# Fitting an antibody to the helices of a STAS/SEC14 protein

The surface this antibody Fv covers is mostly helical, a stretch of hydrophobic side chains interspersed with charged ones. It belongs to a STAS/SEC14 domain-containing protein from Moorena.

Target sequence: MENLKVEAQLSYDQLLRAVEQLSLSELEKVGAYIISLQAQRKAPSLSSDQARLLITINQGVPADIQNRYDELIQKRKMETLTAEQYKELLALSDQVETIEAKRVEAMAELARLRQISLSTLMADLDIHLPGNV

Starting antibody: VH: EVQLVESGGGLVKPGGSLKLSCAASGFKFIVSEMSWVRQTPEKRLELVAHISNVLGSTYYPDTVKGRFTISRDNAKNTLYLQMSSLKSEDTAMYYCTRYHAEVPKLMYWGQGTTLTVSS VL: DIVMTQSHKFMSTSVGDRVSITCKASQDVRNYLAWYQQRPGQSPKLLIYSYSIRATGVPDRFTGSGSGTDFTFTISSVQAEDLAVYYCQQHLSFPFTFGGGTKLEIK

The predicted pose of the binder on its target:
Amino acid sequence: MENLKVEAQLSYDQLLRAVEQLSLSELEKVGAYIISLQAQRKAPSLSSDQARLLITINQGVPADIQNRYDELIQKRKMETLTAEQYKELLALSDQVETIEAKRVEAMAELARLRQISLSTLMADLDIHLPGNV
Amino acid sequence: EVQLVESGGGLVKPGGSLKLSCAASGFKFIVSEMSWVRQTPEKRLELVAHISNVLGSTYYPDTVKGRFTISRDNAKNTLYLQMSSLKSEDTAMYYCTRYHAEVPKLMYWGQGTTLTVSS
Amino acid sequence: DIVMTQSHKFMSTSVGDRVSITCKASQDVRNYLAWYQQRPGQSPKLLIYSYSIRATGVPDRFTGSGSGTDFTFTISSVQAEDLAVYYCQQHLSFPFTFGGGTKLEIK
């Protein structure tokens, strides 16, 4: 669906009523934008590009996906994983890897913009990647 | 489709140096662990270098430690093996591999590139 | 280092026969045991992982069994295209190590 661009003045109450009309997915998008805007205002030297990278970095794998993935990994380690659960683990692995790749790419770009190493950035942000060995 | 394509092999004299490359596609390289595995003329398979994901922790067996360096360029989806102080026993086919500790189906092997170390 | 031993370097068989290849680990490797097939002129191909689970597209005639330190790879009815070297591998701990390989020869 194509969006029409409309400029209007809104009272705070009108804005809240408009937000109440949003679908769950639209609310999630607006919420992420609000978090970005708060981060930008709390760090006034932070550029708009850096604020967007921080949103991506702070967004992790959704909790339900992460919890199910971790459960299946534990079953894999305990050798109680069924064939159907292994198929599910493969699909979750793809989702987790996709989200983590975007997150790491954002961290690498932010480190470049701040002219620091990736490891320094992760220490500054208190980020710990899950270990794979 | 996953692809791992090695290149850079050749003939080198003892004491020489050579750098291998592995172009990766079809998977999320930046979050993947990668390895170099070699196959000797006697058909023995041997891990020679391993690199973890983003932060790049490395492992080397004693046979190559100090002589071989694994590295990655995540922007180019490329894995490297820098080899120096080469010996005749380093003669082998070198394979680029993707590793996953808990989901072995995600382990892949390239076609290999040949290193020959000879006078 | 965990030593992986394949007691037979060569095995000779006929099309249709059942053949079993053994692999012994010097330490318990739990389920971090894989079997690879390497046909002449090709790179190793994963057939079995977690000691018993077939990789995608691997025919039912290939099976794996065992536990801990003693593992068996079985081809229930050998085909002509099964001419290859078969390797076991542990990936529980570094360095990941391979068996010496068992070459299957078809009569």
């Amino acid at each position: 669906m194509e969006n029409l661009k409309v400029e209007a003045q809104l009272s705070y109450d009108q804005l809240l009523r408009a937000v109440e009309q949003l679908s769950l997915s639209e609310l999630e998008k607006v919420g992420a934008y609000i978090i970005s805007l708060q981060a930008q205002r709390k760090a006034p030297s932070l550029s708009s590009d850096q604020a967007r990278l921080l949103i991506t970095i702070n967004q992790g794998v959704p909790a339900d996906i992460q919890n199910r993935y971790d459960e299946l990994i534990q079953k894999r380690k305990m050798e109680t994983l069924t064939a159907e659960q292994y198929k599910e683990l493969l699909a979750l692995s793809d989702q987790v890897e996709t989200i983590e790749a975007k997150r790491v790419e954002a961290m690498a770009e932010l480190a470049r913009l701040r002219q620091i190493s990736l490891s320094t950035l992760m220490a500054d942000l208190d980020i710990h990647l899950p270990g794979n060995v | 489709e996953v692809q791992l394509v090695e290149s850079g092999g050749g003939l080198v004299k003892p004491g020489g140096s050579l750098k291998l490359s592995c172009a990766a596609s079809g998977f999320k390289f930046i979050v993947s662990e990668m390895s170099w595995v070699r196959q000797t003329p006697e058909k023995r398979l041997e891990l020679v270098a391993h690199i973890s994901n983003v932060l790049g922790s490395t492992y080397y067996p004693d046979t190559v430690k100090g002589r071989f360096t694994i590295s990655r360029d995540n922007a180019k989806n490329t894995l490297y093996l820098q080899m120096s102080s080469l010996k005749s026993e380093d003669t082998a086919m070198y394979y680029c591999t993707r590793y996953h500790a808990e989901v072995p189906k995600l382990m892949y092997w390239g076609q290999g590139t040949t290193l020959t170390v000879s006078s | 280092d965990i030593v992986m031993t394949q007691s037979h370097k060569f095995m000779s068989t006929s099309v249709g026969d059942r053949v079993s290849i053994t692999c012994k680990a010097s330490q318990d490797v739990r389920n971090y045991l894989a079997w690879y097939q390497q046909r002449p002129g090709q790179s190793p191909k994963l057939l079995i992982y977690s000691y018993s689970i077939r990789a995608t597209g691997v025919p039912d005639r290939f099976t794996g069994s065992g536990s801990g330190t003693d593992f068996t790879f079985t081809i229930s009815s050998v085909q002509a295209e099964d001419l290859a070297v078969y390797y076991c591998q542990q990936h529980l701990s570094f360095p990941f190590t391979f068996g010496g390989g068992t070459k299957l020869e078809i009569k």

Every structure here, and every gain, loss or tie, is a computed estimate rather than a measurement. Each design is compared with the parent, meaning the best design so far. Antibody residues are marked VH or VL and numbered sequentially along each chain; unmarked residues belong to the target.

## CDR-H3 and the light-chain loops

What happens when VH Tyr99Ser is paired with VL Tyr51His?

Result: Predicted affinity decreases. In the parent, VH Tyr99 has no stable target contact and VL Tyr51 only grazes Glu79. The variant cannot be placed reliably on the target, and such faint contacts do not explain why.

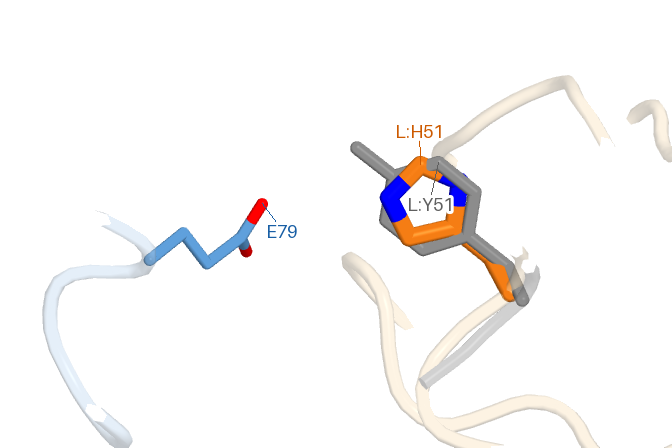
VL Tyr51His near Glu79, laid onto the parent's pose, with the old side chain gray, the new one orange and target residues blue. Each close-up shows one of several predicted models, with close polar atoms joined by dashes; some don't hold up in repeat predictions, and the text doesn't count them.

How do VH Pro104Asn, VL Arg30Tyr and VL Ser50Gly fare together?

Result: They decrease predicted affinity, leaving the binding pose uncertain. VH Pro104 brushes Arg76 and Tyr86, VL Arg30 brushes Lys77 and Glu79, and VL Ser50 hydrogen-bonds to Arg76. Glycine lacks the hydroxyl for that bond, and losing proline may loosen CDR-H3.

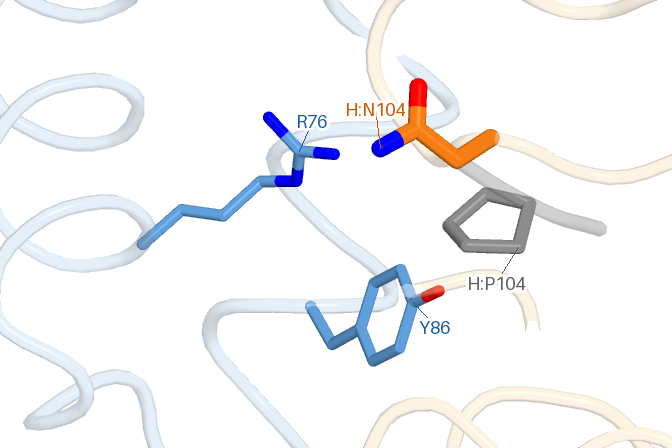
VH Pro104Asn with Arg76 and Tyr86.

What about VH Tyr99Phe with VL Asn31Arg?

Result: Predicted affinity decreases, and no dependable pose emerges. VL Asn31 hydrogen-bonds to the Arg76 backbone and rests against Glu79. A long, positive arginine may fit poorly beside Arg76, though the accompanying mutation could also be responsible.

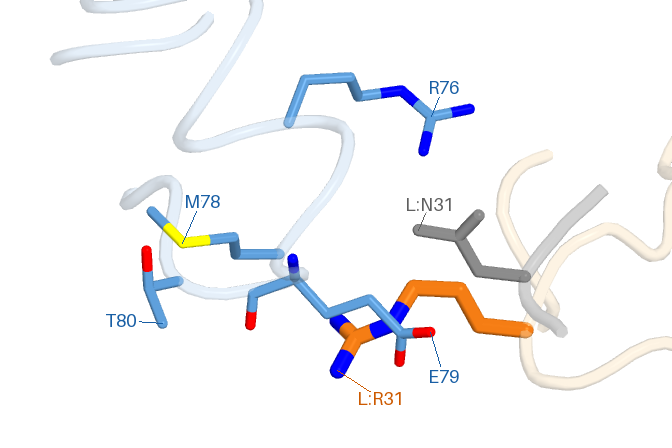
VL Asn31Arg on the parent's pose, with Arg76, Met78, Glu79 and Thr80.

What do VH Arg98Trp, Tyr99Gln and Leu106Trp do to the design?

Result: Predicted affinity decreases. VH Arg98 forms a salt bridge with Glu97, which VH Leu106 just reaches. Two tryptophans remove that charge pairing and add considerable bulk, perhaps explaining why the variant has no clear placement.

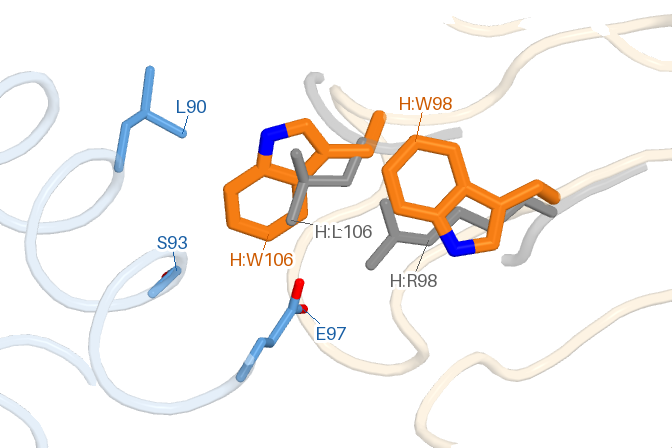
VH Arg98Trp and Leu106Trp on the parent's pose, with Leu90, Ser93 and Glu97.

How does the combination of VH Pro104Ser, VL Tyr32Phe and VL Phe94Tyr perform?

Result: It decreases predicted affinity. VL Tyr32 skims Arg76 and Lys77, VH Pro104 is similarly peripheral, and VL Phe94 makes no lasting contact. These contacts say little about why the pose becomes unreliable; loop shape may matter instead.

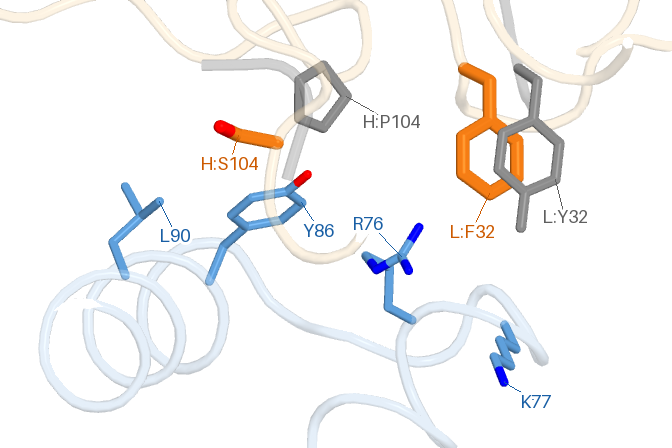
VH Pro104Ser and VL Tyr32Phe with Arg76, Lys77, Tyr86 and Leu90.

## Along the helix from Leu90 to Val104

What comes of VH Ser32Ala plus VH Lys105Met?

Result: Predicted affinity increases, and this becomes the parent. VH position 32 stays clear of the target, while VH Met105 lies against Leu90 as the lysine did. An uncharged, hydrophobic side chain plausibly suits that leucine better, although neither mutation is tested alone. The gain comes despite two lost hydrogen bonds, VL Tyr49 to Tyr86 and VL Ser50 to Arg76.

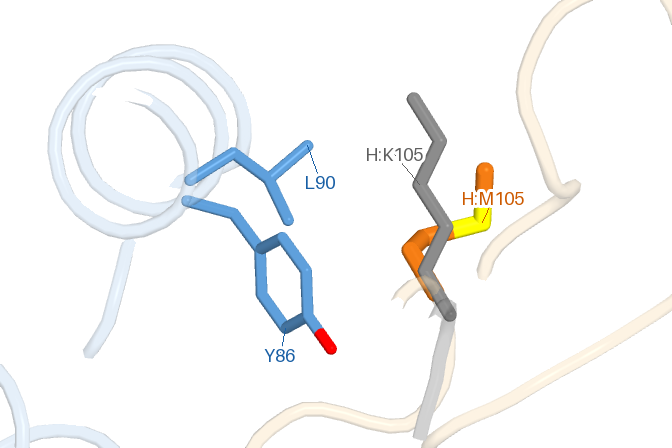
VH Lys105Met with Tyr86 and Leu90.

What does VH Lys28Pro do by itself?

Result: It increases predicted affinity and is carried forward. The lysine lies across Glu97, Thr98 and Ala101, whereas the proline meets only Glu97. Shrinking contact does not explain a gain, but proline restricts the backbone and may hold CDR-H1 in a useful shape.

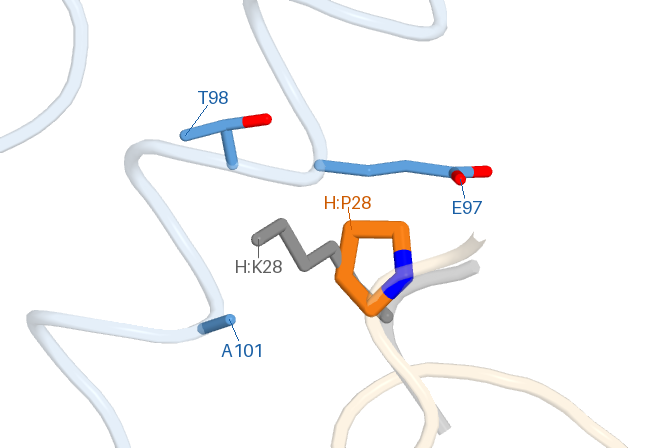
VH Lys28Pro with Glu97, Thr98 and Ala101.

And if VH Pro28Phe is combined with VH Ile30Pro?

Result: Predicted affinity decreases sharply, with no trustworthy pose. The pair removes both the proline beside Glu97 and the isoleucine that covers Ala101 and Val104. Moving proline along the loop may distort it while giving up a good hydrophobic fit.

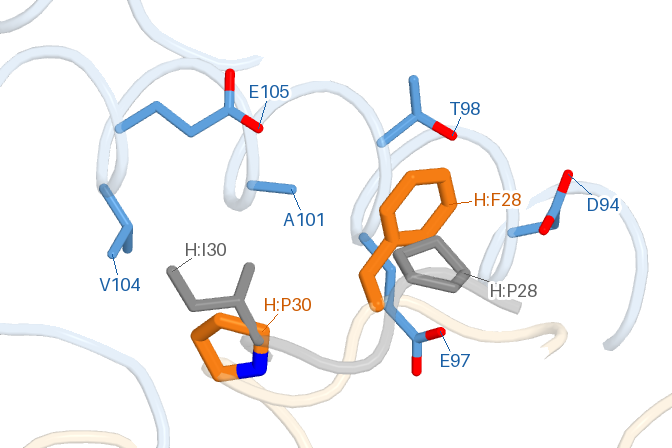
VH Pro28Phe and Ile30Pro with Glu97, Thr98, Ala101 and Val104.

## The CDR-H3 tip and the edges of the site

How do VH Glu102Val, VH Val103Ile and VL His91Leu work together?

Result: Predicted affinity increases, and all three enter the parent. VH Val102 keeps the contact with Ile73 and the backbone hydrogen bond to Arg76, trading Lys77 for Leu89. VH Ile103 reaches Tyr86 and Leu90 as well as Leu89, while VL Leu91 gives up a marginal contact with Arg76.

Elsewhere, VH His100 gains a hydrogen bond to Ser93 and VH Pro28 eases away from Glu97. A more hydrophobic loop tip likely suits this oily patch, but the credit cannot be divided.

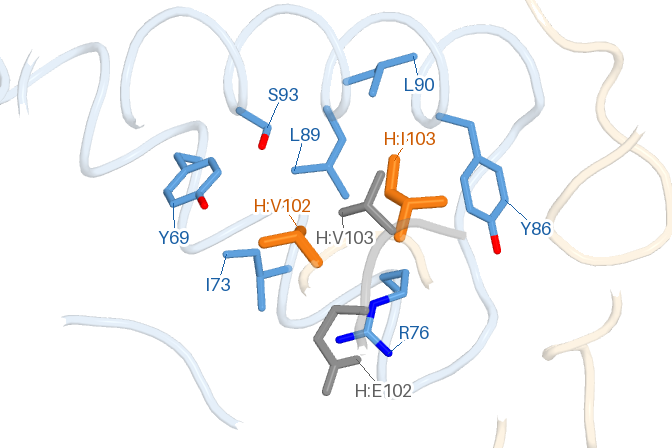
VH Glu102Val and Val103Ile with Ile73, Arg76, Tyr86, Leu89 and Leu90.

What is the effect of VH Val102Phe alone?

Result: Predicted affinity decreases. The ring retains Ile73 and the backbone bond to Arg76, and reaches Tyr69 and Gly131, but leaves Leu89. VH Pro28 also settles against Glu97, and VL Tyr32 against Arg76. The added contacts do not account for the decrease; perhaps the ring gains too little to offset losing Leu89.

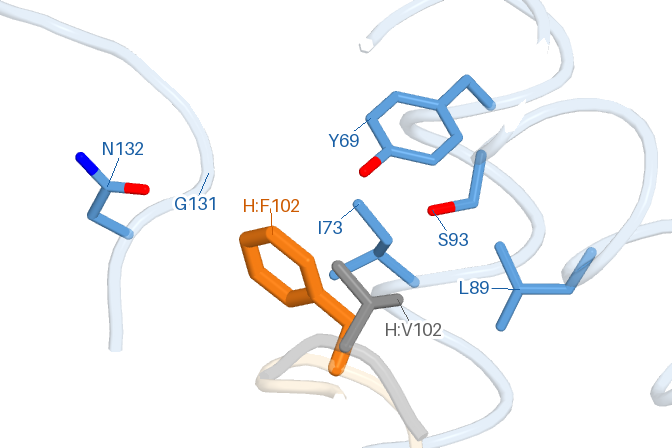
VH Val102Phe with Tyr69, Ile73, Leu89 and Gly131.

Where do VH Pro28Gly and VL Arg30His lead?

Result: They decrease predicted affinity. In this parent, VL Arg30 forms a salt bridge with Glu79 and hydrogen-bonds to the Lys77 backbone. Histidine still touches and hydrogen-bonds to Glu79 but loses both of those links. VH Gly28 grazes only Ala101, where proline also brushes Glu97 and Thr98. Lost charge pairing and a floppier loop could each contribute.

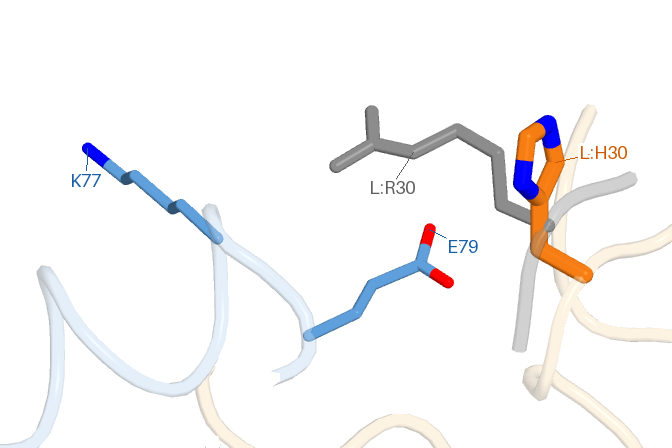
VL Arg30His with Lys77 and Glu79.

## CDR-H2 and the loops across the interface

What happens with VH Asn53Arg and VH Val102Trp?

Result: Predicted affinity increases, making this the new parent. VH Asn53 simply rests on Leu129. The arginine forms a salt bridge with Glu100, hydrogen-bonds to the backbones of Pro130 and Asn132, and lies along Asn132 and Val133. VH Glu33 and Ser52 also engage Asn132, while VH Val31 lets go of Val104 and VH Val54 of Leu118.

VH Trp102, like phenylalanine, exchanges Leu89 for Tyr69 while keeping Ile73 and the Arg76 backbone bond. Unlike phenylalanine, it has a ring NH and hydrogen-bonds to Tyr69. That bond, the new network on the target's C-terminal tail, or both may explain the gain.

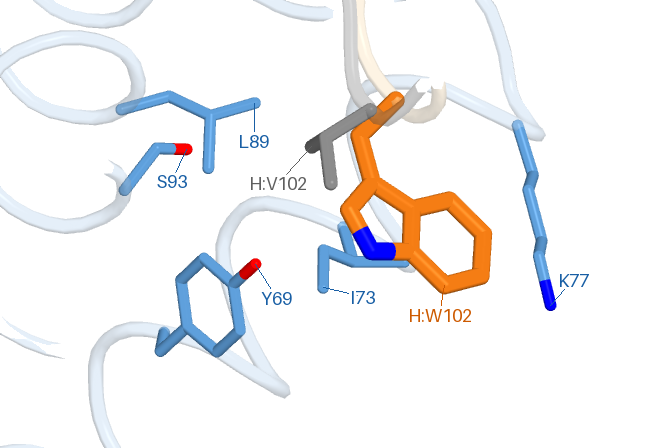
VH Val102Trp with Tyr69, Ile73 and Leu89.

What difference does VL Asn31Asp make?

Result: Predicted affinity is essentially unchanged, so the parent stays. Aspartate turns a hydrogen bond with Arg76 into a salt bridge and adds a hydrogen bond to Tyr86. It also puts negative charge beside Glu79, and the attraction and repulsion may cancel.

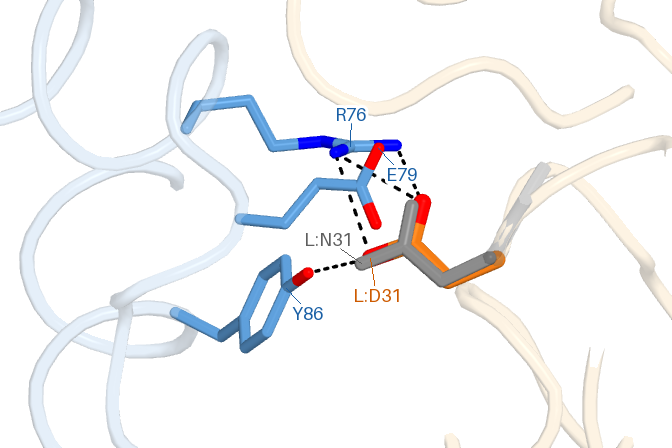
VL Asn31Asp with Arg76, Glu79 and Tyr86.

How does VH Val54Asp fare alongside VH Arg98Lys?

Result: Predicted affinity decreases. VH Val54 nestles among Val104, Leu129 and Val133, hydrophobic company that the charged aspartate scarcely engages. VH Lys98 stays positive but fails to keep the Glu97 salt bridge, perhaps for lack of arginine's reach. VH Glu33 and Ser52 also lose hold of Asn132.

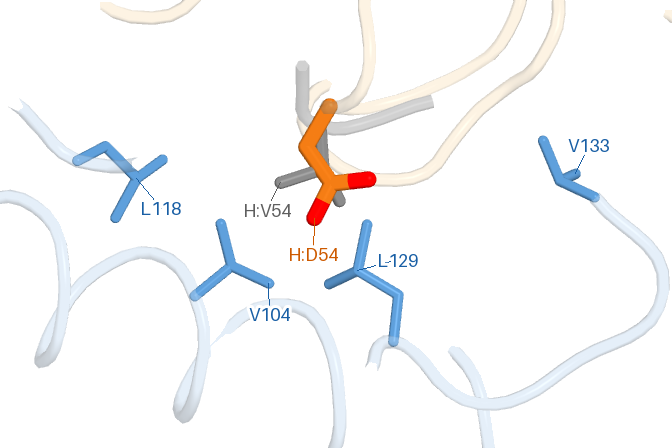
VH Val54Asp with Val104, Leu118, Leu129 and Val133.

What follows from VH Ile30Trp with VH Pro104Trp?

Result: A large decrease in predicted affinity. VH Ile30 sits against Ala101 and Val104, and VH Pro104 lightly touches Arg76. The variant has no convincing pose, possibly because tryptophan crowds the helix or reshapes CDR-H3.

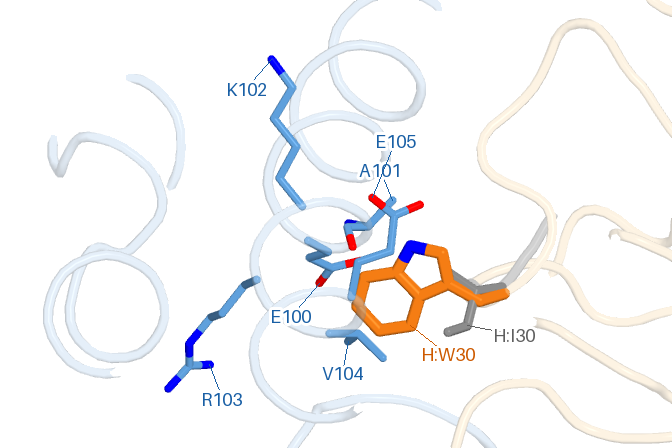
VH Ile30Trp on the parent's pose, with Glu100, Ala101, Val104 and Glu105.

What do VH Val31Lys and VH Ile103Leu bring?

Result: Predicted affinity decreases steeply, and the pose becomes uncertain. VH Val31 fits against Glu97, Glu100 and Ala101, and VH Ile103 against Tyr86, Leu89 and Leu90. Lysine might seem to suit the glutamates, but its length, or leucine's different branching, may spoil a close fit.

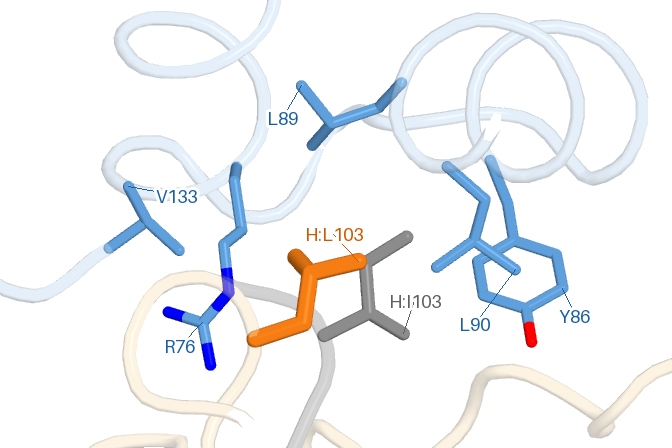
VH Ile103Leu with Tyr86, Leu89 and Leu90.

## The interface as a whole

The best design is the one that introduces VH Asn53Arg and Val102Trp. It also carries VH Lys28Pro, Ser32Ala, Val103Ile and Lys105Met, plus VL His91Leu. Its predicted affinity is far higher than the starting antibody's, and its interface is modelled with confidence.

Final antibody: VH: EVQLVESGGGLVKPGGSLKLSCAASGFPFIVAEMSWVRQTPEKRLELVAHISRVLGSTYYPDTVKGRFTISRDNAKNTLYLQMSSLKSEDTAMYYCTRYHAWIPMLMYWGQGTTLTVSS VL: DIVMTQSHKFMSTSVGDRVSITCKASQDVRNYLAWYQQRPGQSPKLLIYSYSIRATGVPDRFTGSGSGTDFTFTISSVQAEDLAVYYCQQLLSFPFTFGGGTKLEIK

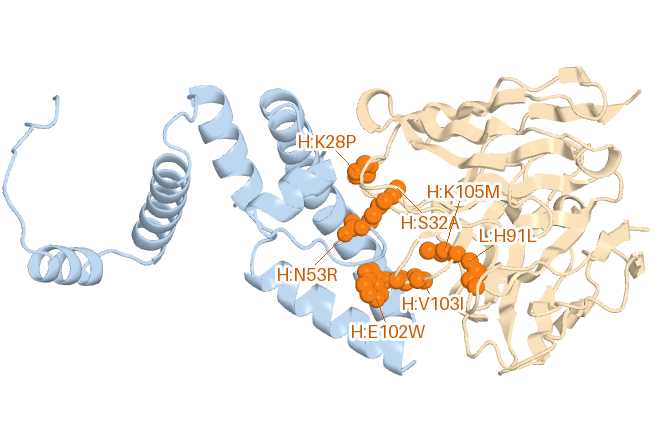
The final complex, with the target pale blue, the antibody pale orange and side chains that differ from the start as orange spheres.

The predictions favor a hydrophobic CDR-H3 tip, with VH Ile103 and Met105 covering the patch of Tyr86, Leu89 and Leu90, and VH Trp102 lying on Ile73 and bonding to Tyr69. They favor compact nonpolar side chains at VH 30, 31 and 54 around Ala101 and Val104, with proline at VH 28. Arginines answer the target's acids: VH Arg98 for Glu97, VH Arg53 for Glu100 and the tail backbone, and VL Arg30 for Glu79. Between Arg76 and Glu79, asparagine or aspartate serves equally at VL 31.

The predictions disfavor phenylalanine at VH 102. Designs that put bulk or charge at VH 30, 31 or 54, or replace VH Arg98, Tyr99 or Pro104, also have lower predicted affinity, though each of those changes is seen only in combination.